The target is 6,7-dimethyl-8-ribityllumazine synthase, a bacterial enzyme of riboflavin biosynthesis. The site is a mostly helical surface rich in alanine and glycine, with a few charged side chains and adjoining loops.

Target sequence: MTHHEGDLRAPQGARFAIIASRWNPRIVDALVAGARATFDGHGVAADDVDVVRVPGAWEIPLAAARLAQGGRHAAIVALGCVVRGDTRHFEHVADRCADGLARVQLDHGVPVANGVLAVDEQADAENRAGGSHGNKGEECALVALEMASLLAVLA

Starting minibinder, 71 residues: SVEEFIERMLERLEESGELEAYFAFKLIVRALAEEELETPEELMEAARRFAERRRSRLLGKLLAVYEEVRQ

Backbone model:
Amino acid sequence: MTHHEGDLRAPQGARFAIIASRWNPRIVDALVAGARATFDGHGVAADDVDVVRVPGAWEIPLAAARLAQGGRHAAIVALGCVVRGDTRHFEHVADRCADGLARVQLDHGVPVANGVLAVDEQADAENRAGGSHGNKGEECALVALEMASLLAVLA
Amino acid sequence: SVEEFIERMLERLEESGELEAYFAFKLIVRALAEEELETPEELMEAARRFAERRRSRLLGKLLAVYEEVRQ
């Protein structure tokens, strides 16, 4: 067979990490809850999911790099929320976070699902944290499951 | 209706601050969307089986809220 896809079942013994920034805690807590519910609903034990809290989105890539270097996680879910007005240059913070997470993936061969929201208004974040557009934390946990299973097959 | 029941479950879960259970219930309902479930009882029985197969730690919370809502 030359066709490979991941599925939504974690490889046996797989552990996952959620890195969650503290800014905008109402939004980020909903993202974390969505991710944790998704792991739970796909058979990942709570003890196999590490949750790491960091101050803001700027700190997420460093935490991700340290976790990836440790080699203990099949995938990492990064969750955060940056709203216009939280910092004068919120696009810069979000862009550098995304760049850093992409680098972590390639440097360590560990999938990092990017759920760091960058929005103009809090309502836009609420819509993606359980509102009209679903829950980004759930989506990222699904990506983490699929990529972990895919990489196990590609190994 | 089943839709009204789902809304009541979500409302109660949200009011109780059980965010994980809230999102778990939404996930389960979505996973069961193609099944022909006509009553709250049918939905919750299917949800129970879904959660049991995955050894969900949230099943007990969902069942407790179900008992509150069905009254």

All structures and binding outcomes here are computed predictions, not experimental measurements.

In the starting model, the binder's second helix lays Phe23 against target Ala30, Ala33, Gly34, Gly130 and Asn135. On the same helix, Glu20 and Arg30 form salt bridges with target Arg36 and Glu138, respectively. Binder residues 54 to 58, running from helix 3 through a loop into helix 4, gather around target Asp40 and Gly41. This binder is the initial working design, the one to which substitutions are made and against which they are judged.

On the matter of Glu20Met + Leu27Met + Arg54Met, predicted binding suffers greatly. Methionine can reproduce neither the Glu20 salt bridge nor the hydrogen bond from Arg54 to the backbone of target Gly41, and Leu27 no longer offers its branched side chain to target Thr38. The variant has no reliable placement on the target, so any explanation is an inference from the old contacts.

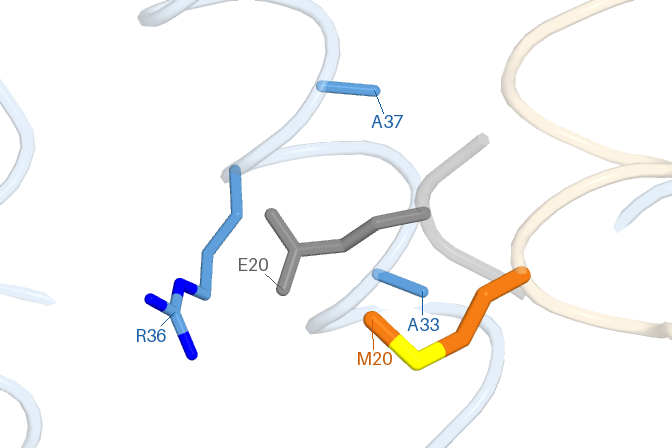
Glu20Met is overlaid on the earlier pose near target Ala33, Arg36 and Ala37, with the old side chain gray, the new one orange and target residues blue. Each close-up shows one of several predicted models, with close polar atoms joined by dashes; some don't hold up in repeat predictions, and the text doesn't count them.

With Phe23Leu + Ala24Gln + Leu58Met, computed binding comes out much weaker than for the working design. Leucine probably covers less of the target's alanine and glycine patch than the ring does, while glutamine adds bulk where Ala24 only grazes target Ala37.

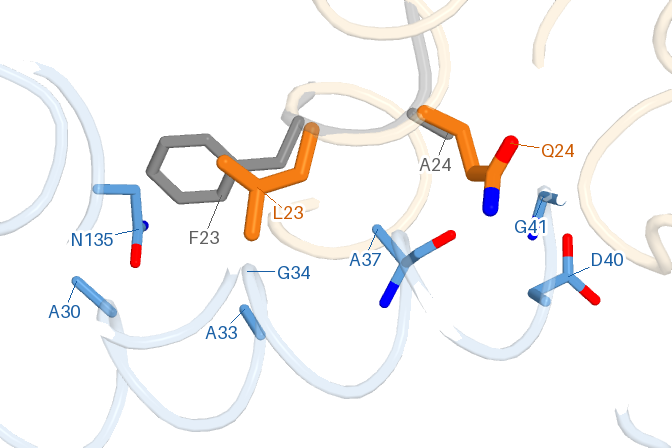
Phe23Leu + Ala24Gln is overlaid near target Ala33, Gly34 and Ala37.

Carrying Phe23Leu + Leu27Val + Arg54His, the design is predicted to be a far weaker binder. Two nonpolar contacts on helix 2 shrink together, and histidine may be too short to reach the backbone of target Gly41.

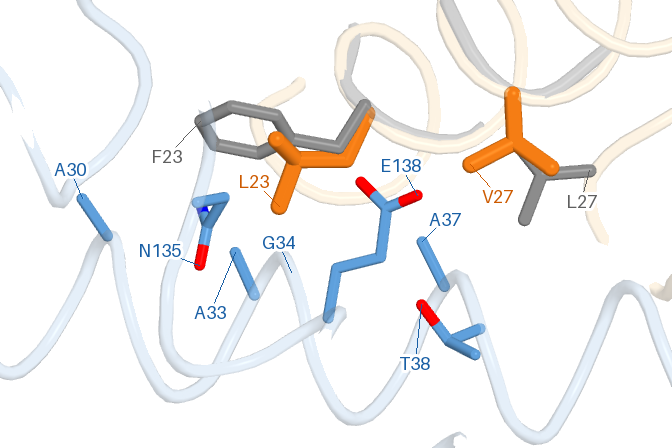
Phe23Leu + Leu27Val is overlaid near target Gly34, Thr38 and Asn135.

Once Glu20Lys + Phe23Tyr + Arg57Met is introduced, the modelled interaction weakens sharply. Lysine would face target Arg36 with a like charge, and tyrosine would bring a hydroxyl into a largely nonpolar patch. Either could account for the loss.

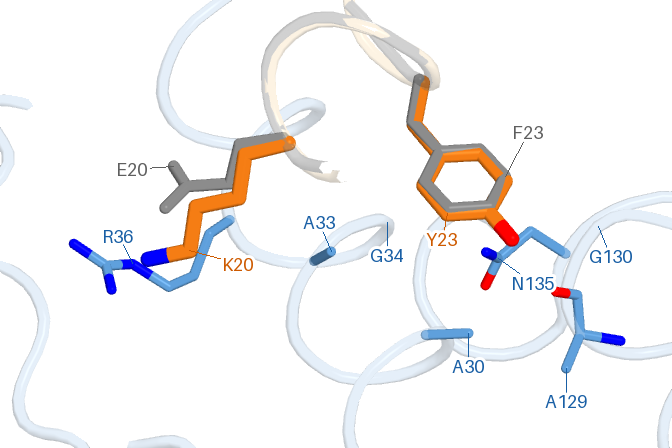
Glu20Lys + Phe23Tyr is overlaid near target Arg36, Gly130 and Asn135.

As for Phe23Tyr + Leu27Phe + Arg30Leu, predicted binding suffers heavily. Leucine at position 30 cannot form the salt bridge with target Glu138, and the two enlarged side chains may hold helix 2 away from the surface.

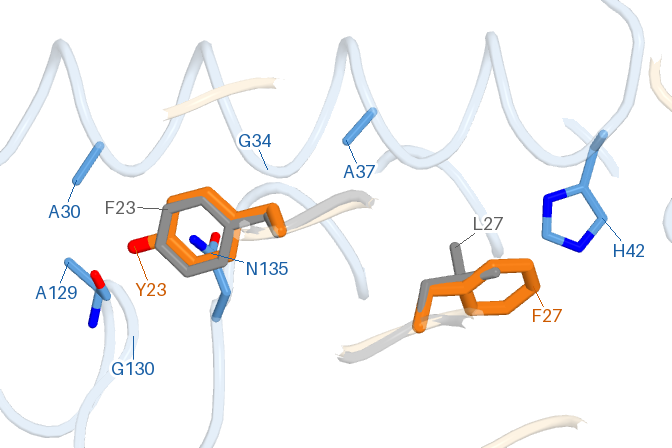
Phe23Tyr + Leu27Phe is overlaid near target Gly34, Ala37 and Gly130.

With Glu20Asn + Phe23Leu + Arg54Tyr, computed binding comes out weaker than for the working design. The charge that pairs with target Arg36 is removed, along with the Phe23 ring and the arginine at target Gly41. The decline is milder than the preceding ones, for reasons the contacts do not reveal.

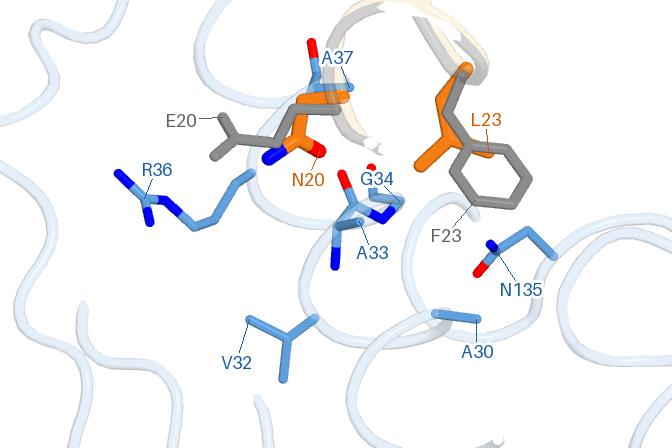
Glu20Asn + Phe23Leu is overlaid near target Ala33, Gly34 and Arg36.

Carrying Phe23Asn + Ala24Glu + Arg57Gln, the design is expected to bind far more weakly. Small, polar asparagine is probably a poor replacement for a broad hydrophobic ring, and glutamate puts a charge beside target Ala37, which cannot compensate it.

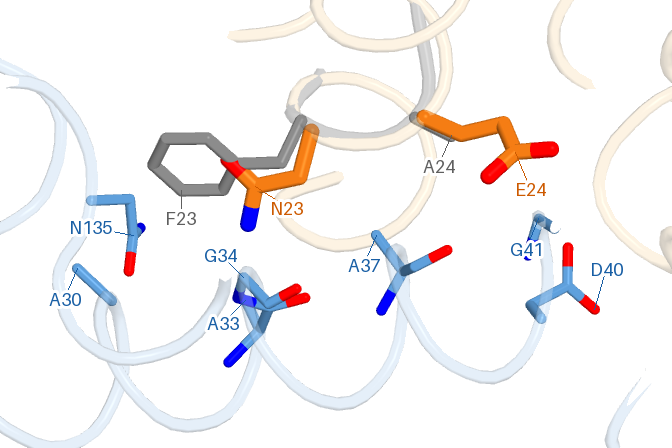
Phe23Asn + Ala24Glu is overlaid near target Gly34, Ala37 and Asp40.

Once Leu19Trp + Glu20Tyr + Arg57Trp is introduced, the predicted interaction weakens greatly. Leu19 only brushes target Asp29, Ala30 and Ala33, but light contact need not mean room for tryptophan. The three aromatic groups may fit poorly, and the salt bridge to target Arg36 is forfeited.

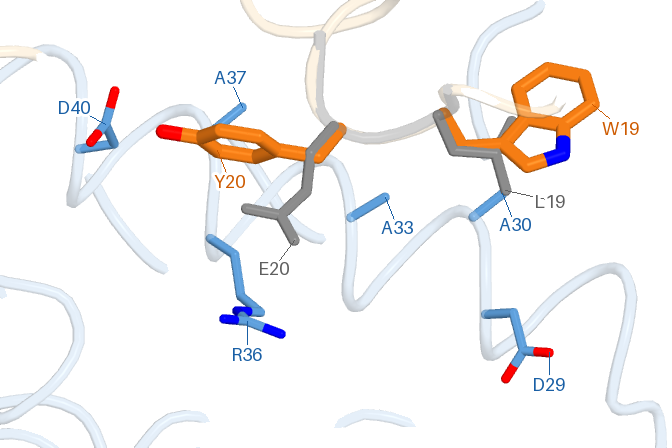
Leu19Trp + Glu20Tyr is overlaid near target Asp29, Ala33 and Arg36.

On the matter of Leu37Phe + Arg57Glu + Leu58Asn, predicted binding improves greatly. Arg57 lies close to target Arg36, and glutamate removes that pairing of like charges while keeping the hydrogen bond from its backbone to target Asp40. Where Leu58 merely rests against Asp40, asparagine donates a hydrogen bond, a better match for a carboxylate. Binder loop position 37 has no consistent contact before or after.

The changes at 57 and 58 plausibly explain the gain, though neither is tested alone. It comes even though binder Lys26 loses its hydrogen bond to the backbone of target Gly130 and binder Glu20 now lies near the similarly charged Asp40. All three substitutions enter the working design.

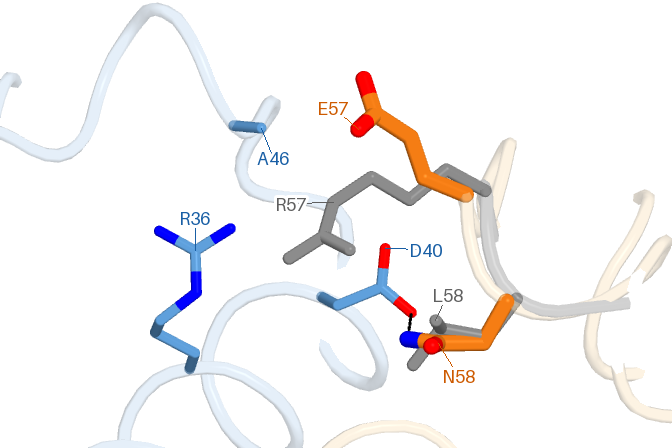
Arg57Glu + Leu58Asn is shown with target Arg36, Asp40 and Ala46.

With Glu20Tyr + Arg54Asn + Arg55Phe, computed binding comes out far weaker than for the new working design. Tyrosine removes the like charge near target Asp40, but also the salt bridge to Arg36, which may matter more. Asparagine may fall short of target Gly41, while loop residue Arg55 has little contact to lose.

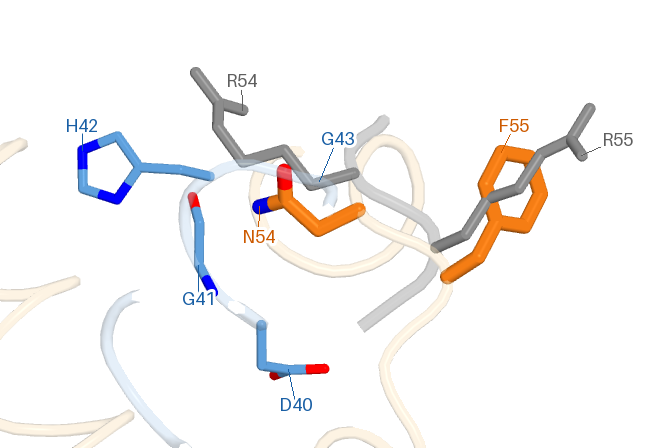
Arg54Asn + Arg55Phe is overlaid near target Asp40, Gly41 and Gly43.

Carrying Leu19Lys + Leu27His + Phe50Tyr, the design is predicted to be a much weaker binder. Leu19 and helix 3 residue Phe50 only skim the target, whereas Leu27 sits against target Thr38. A polar ring at position 27 is therefore a reasonable suspect, although the new charge at 19 could contribute.

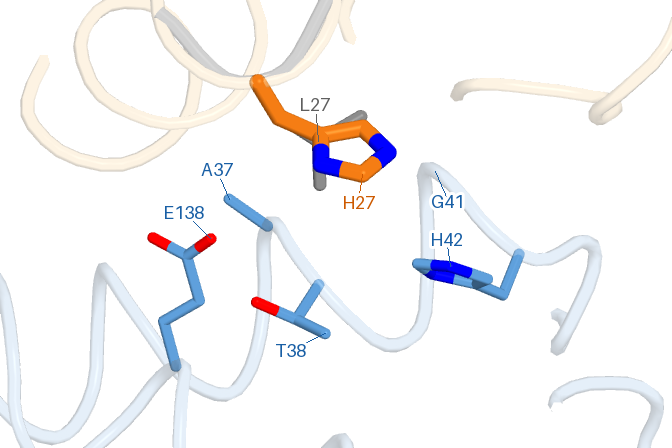
Leu27His is overlaid near target Ala37, Thr38 and Glu138.

Once Phe23Val + Arg30Lys + Asn58Met is introduced, the modelled interaction weakens severely. Valine offers much less surface than phenylalanine, and methionine gives up the side-chain hydrogen bond to target Asp40. Lysine keeps its charge but may pair less well with target Glu138 than the longer arginine.

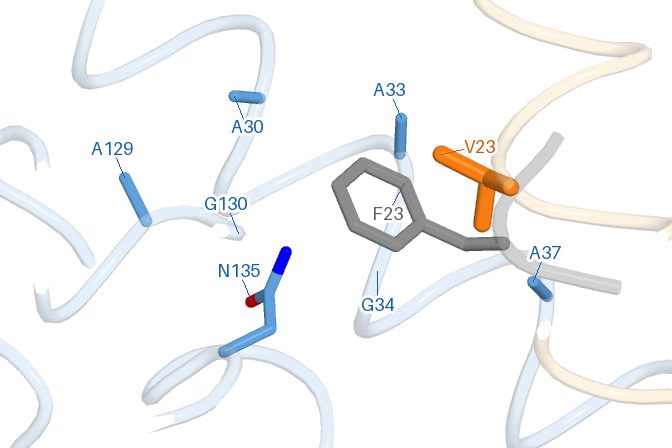
Phe23Val is overlaid near target Ala30, Gly34 and Asn135.

As for Tyr22Met + Phe50Tyr + Leu62Ile, predicted binding improves. None of the new side chains, on helices 2, 3 and 4 respectively, touches the target consistently, and position 50 loses its faint contact with target Gly41. Elsewhere, binder Lys26 regains its hydrogen bond to the backbone of target Gly130, and Leu27 now lies against target Ala37 and Glu138.

Altered packing within the binder may seat helix 2 better, though no single substitution can be credited. The result also suggests that Phe50Tyr is not the main cause of the earlier loss in which it appears. All three substitutions join the working design.

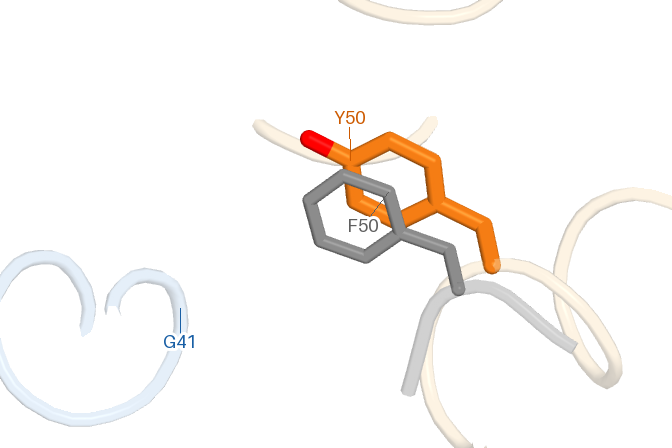
Phe50Tyr is shown with target Gly41.

With Glu20Arg + Phe23Leu + Glu57Met, computed binding comes out far weaker than for this working design. Arginine would repel target Arg36, and the Phe23 ring is lost again. Glu57 by now also forms a hydrogen bond to the backbone of target Ala46, which methionine is unlikely to preserve.

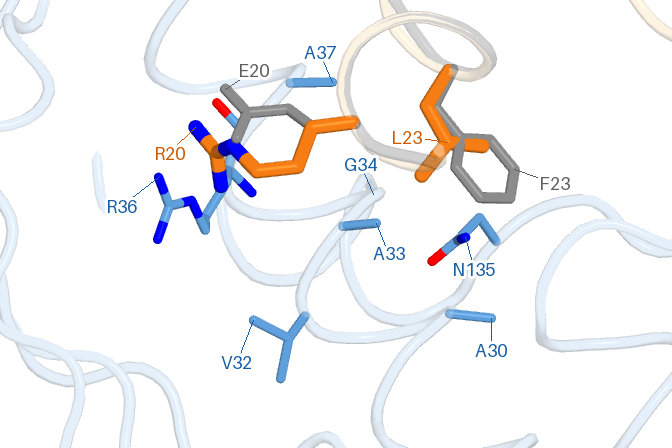
Glu20Arg + Phe23Leu is overlaid near target Ala33, Arg36 and Ala37.

Carrying Leu27Asn + Arg30Val + Ser56Lys, the design is expected to bind much more weakly. Both side chains that meet target Glu138 are replaced. Lysine might seem a good partner for target Asp40, but it probably cannot mimic the short-range hydrogen bond that Ser56 makes from the loop.

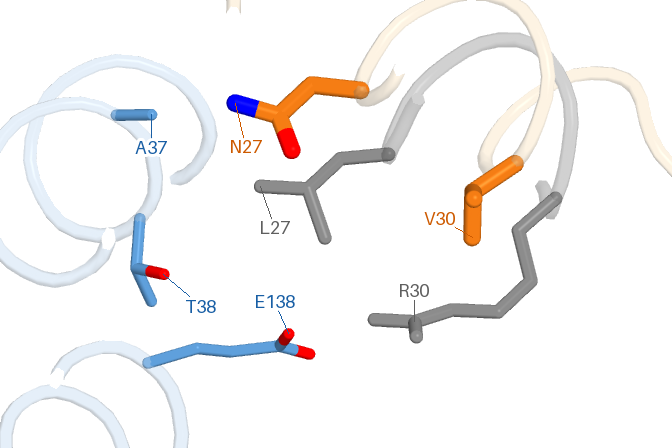
Leu27Asn + Arg30Val is overlaid near target Ala37, Thr38 and Glu138.

Once Glu20Asp + Phe23Leu + Glu57Arg is introduced, the predicted interaction weakens sharply. Aspartate retains the negative charge but has less reach toward target Arg36, and restoring Arg57 presumably restores repulsion there. Neither effect can be separated from the loss of Phe23.

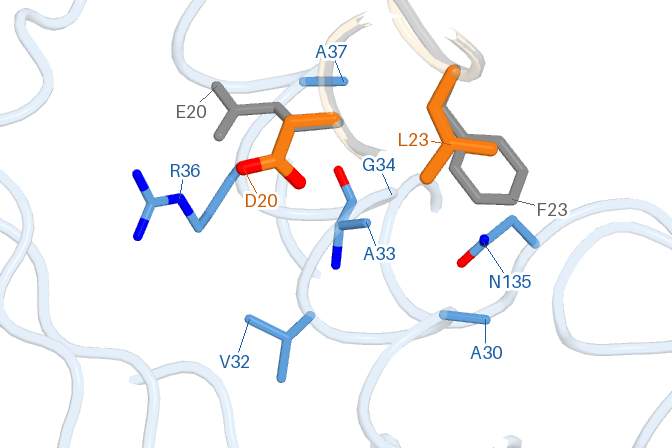
Glu20Asp + Phe23Leu is overlaid near target Gly34, Arg36 and Asn135.

On the matter of Leu27Phe + Ser56Pro + Glu57Tyr, predicted binding suffers greatly. Proline lacks the serine hydroxyl and constrains the backbone, so it may distort the loop around target Asp40. Tyrosine removes the neighbouring carboxylate, and phenylalanine may crowd target Ala37.

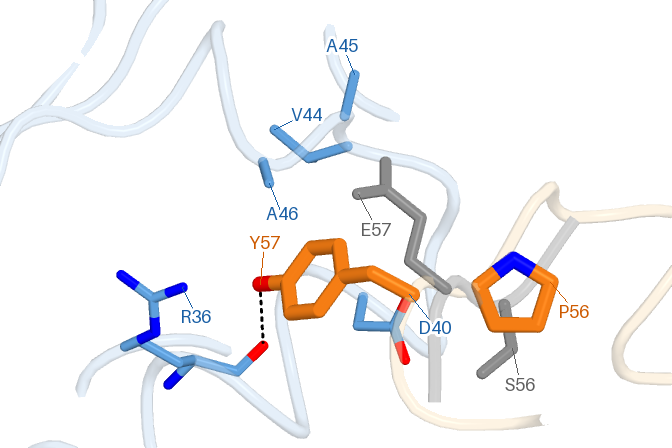
Ser56Pro + Glu57Tyr is shown with target Arg36, Asp40 and Ala46.

With Leu19Asn + Lys26Asp + Glu57Ile, computed binding comes out far weaker than for the working design. Aspartate cannot replace lysine as a hydrogen bond donor to the backbone of target Gly130, and isoleucine has no polar side chain to offer target Ala46. These losses probably outweigh any change in the light contact of Leu19 with target Ala33.

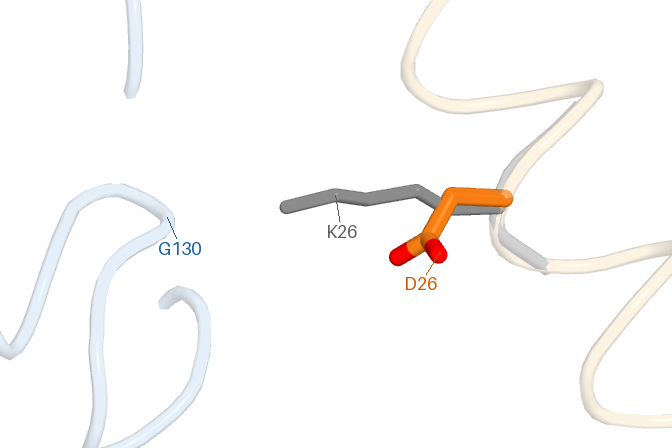
Lys26Asp is overlaid near target Gly130.

The best design overall combines Leu37Phe + Arg57Glu + Leu58Asn with Tyr22Met + Phe50Tyr + Leu62Ile. It is predicted to bind far better than the starting binder, and its interface is modelled with confidence.

Final sequence: SVEEFIERMLERLEESGELEAMFAFKLIVRALAEEEFETPEELMEAARRYAERRRSENLGKILAVYEEVRQ

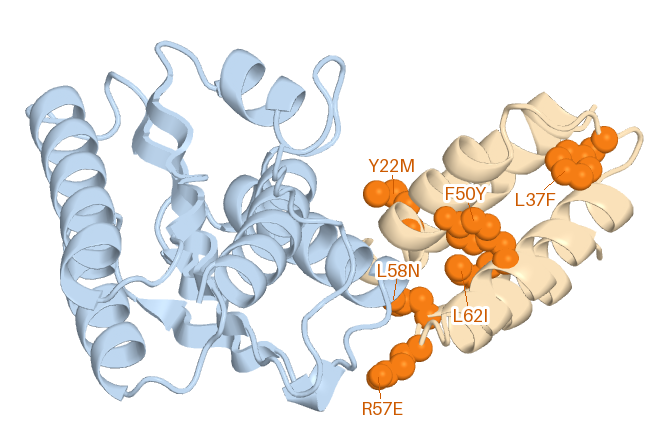
The whole final complex shows the target in pale blue and the binder in pale orange, with side chains that differ from the start as orange spheres.

The predictions favor a binder whose second helix presents a nonpolar centre flanked by charges. Phenylalanine at 23 covers the target's alanine and glycine patch, and leucine at 27 fits against target Ala37 and Glu138. Glutamate at 20 pairs with target Arg36, arginine at 30 pairs with target Glu138, and lysine at 26 reaches the backbone of target Gly130. Farther along, binder Arg54 rests on target Gly41, while Ser56, the backbone of Glu57 and Asn58 surround target Asp40 with hydrogen bonds. Positions outside the interface also merit attention, since they may affect how these residues sit.

The predictions disfavor every design that replaces binder Glu20, Phe23, Leu27, Arg30, Arg54 or Ser56, although these substitutions always come in groups and their individual costs are unknown. On that evidence, the features to avoid are positive charge facing target Arg36, a smaller or more polar side chain at 23, a bulky or polar one at 27, and any side chain that sacrifices a hydrogen bond to target Asp40.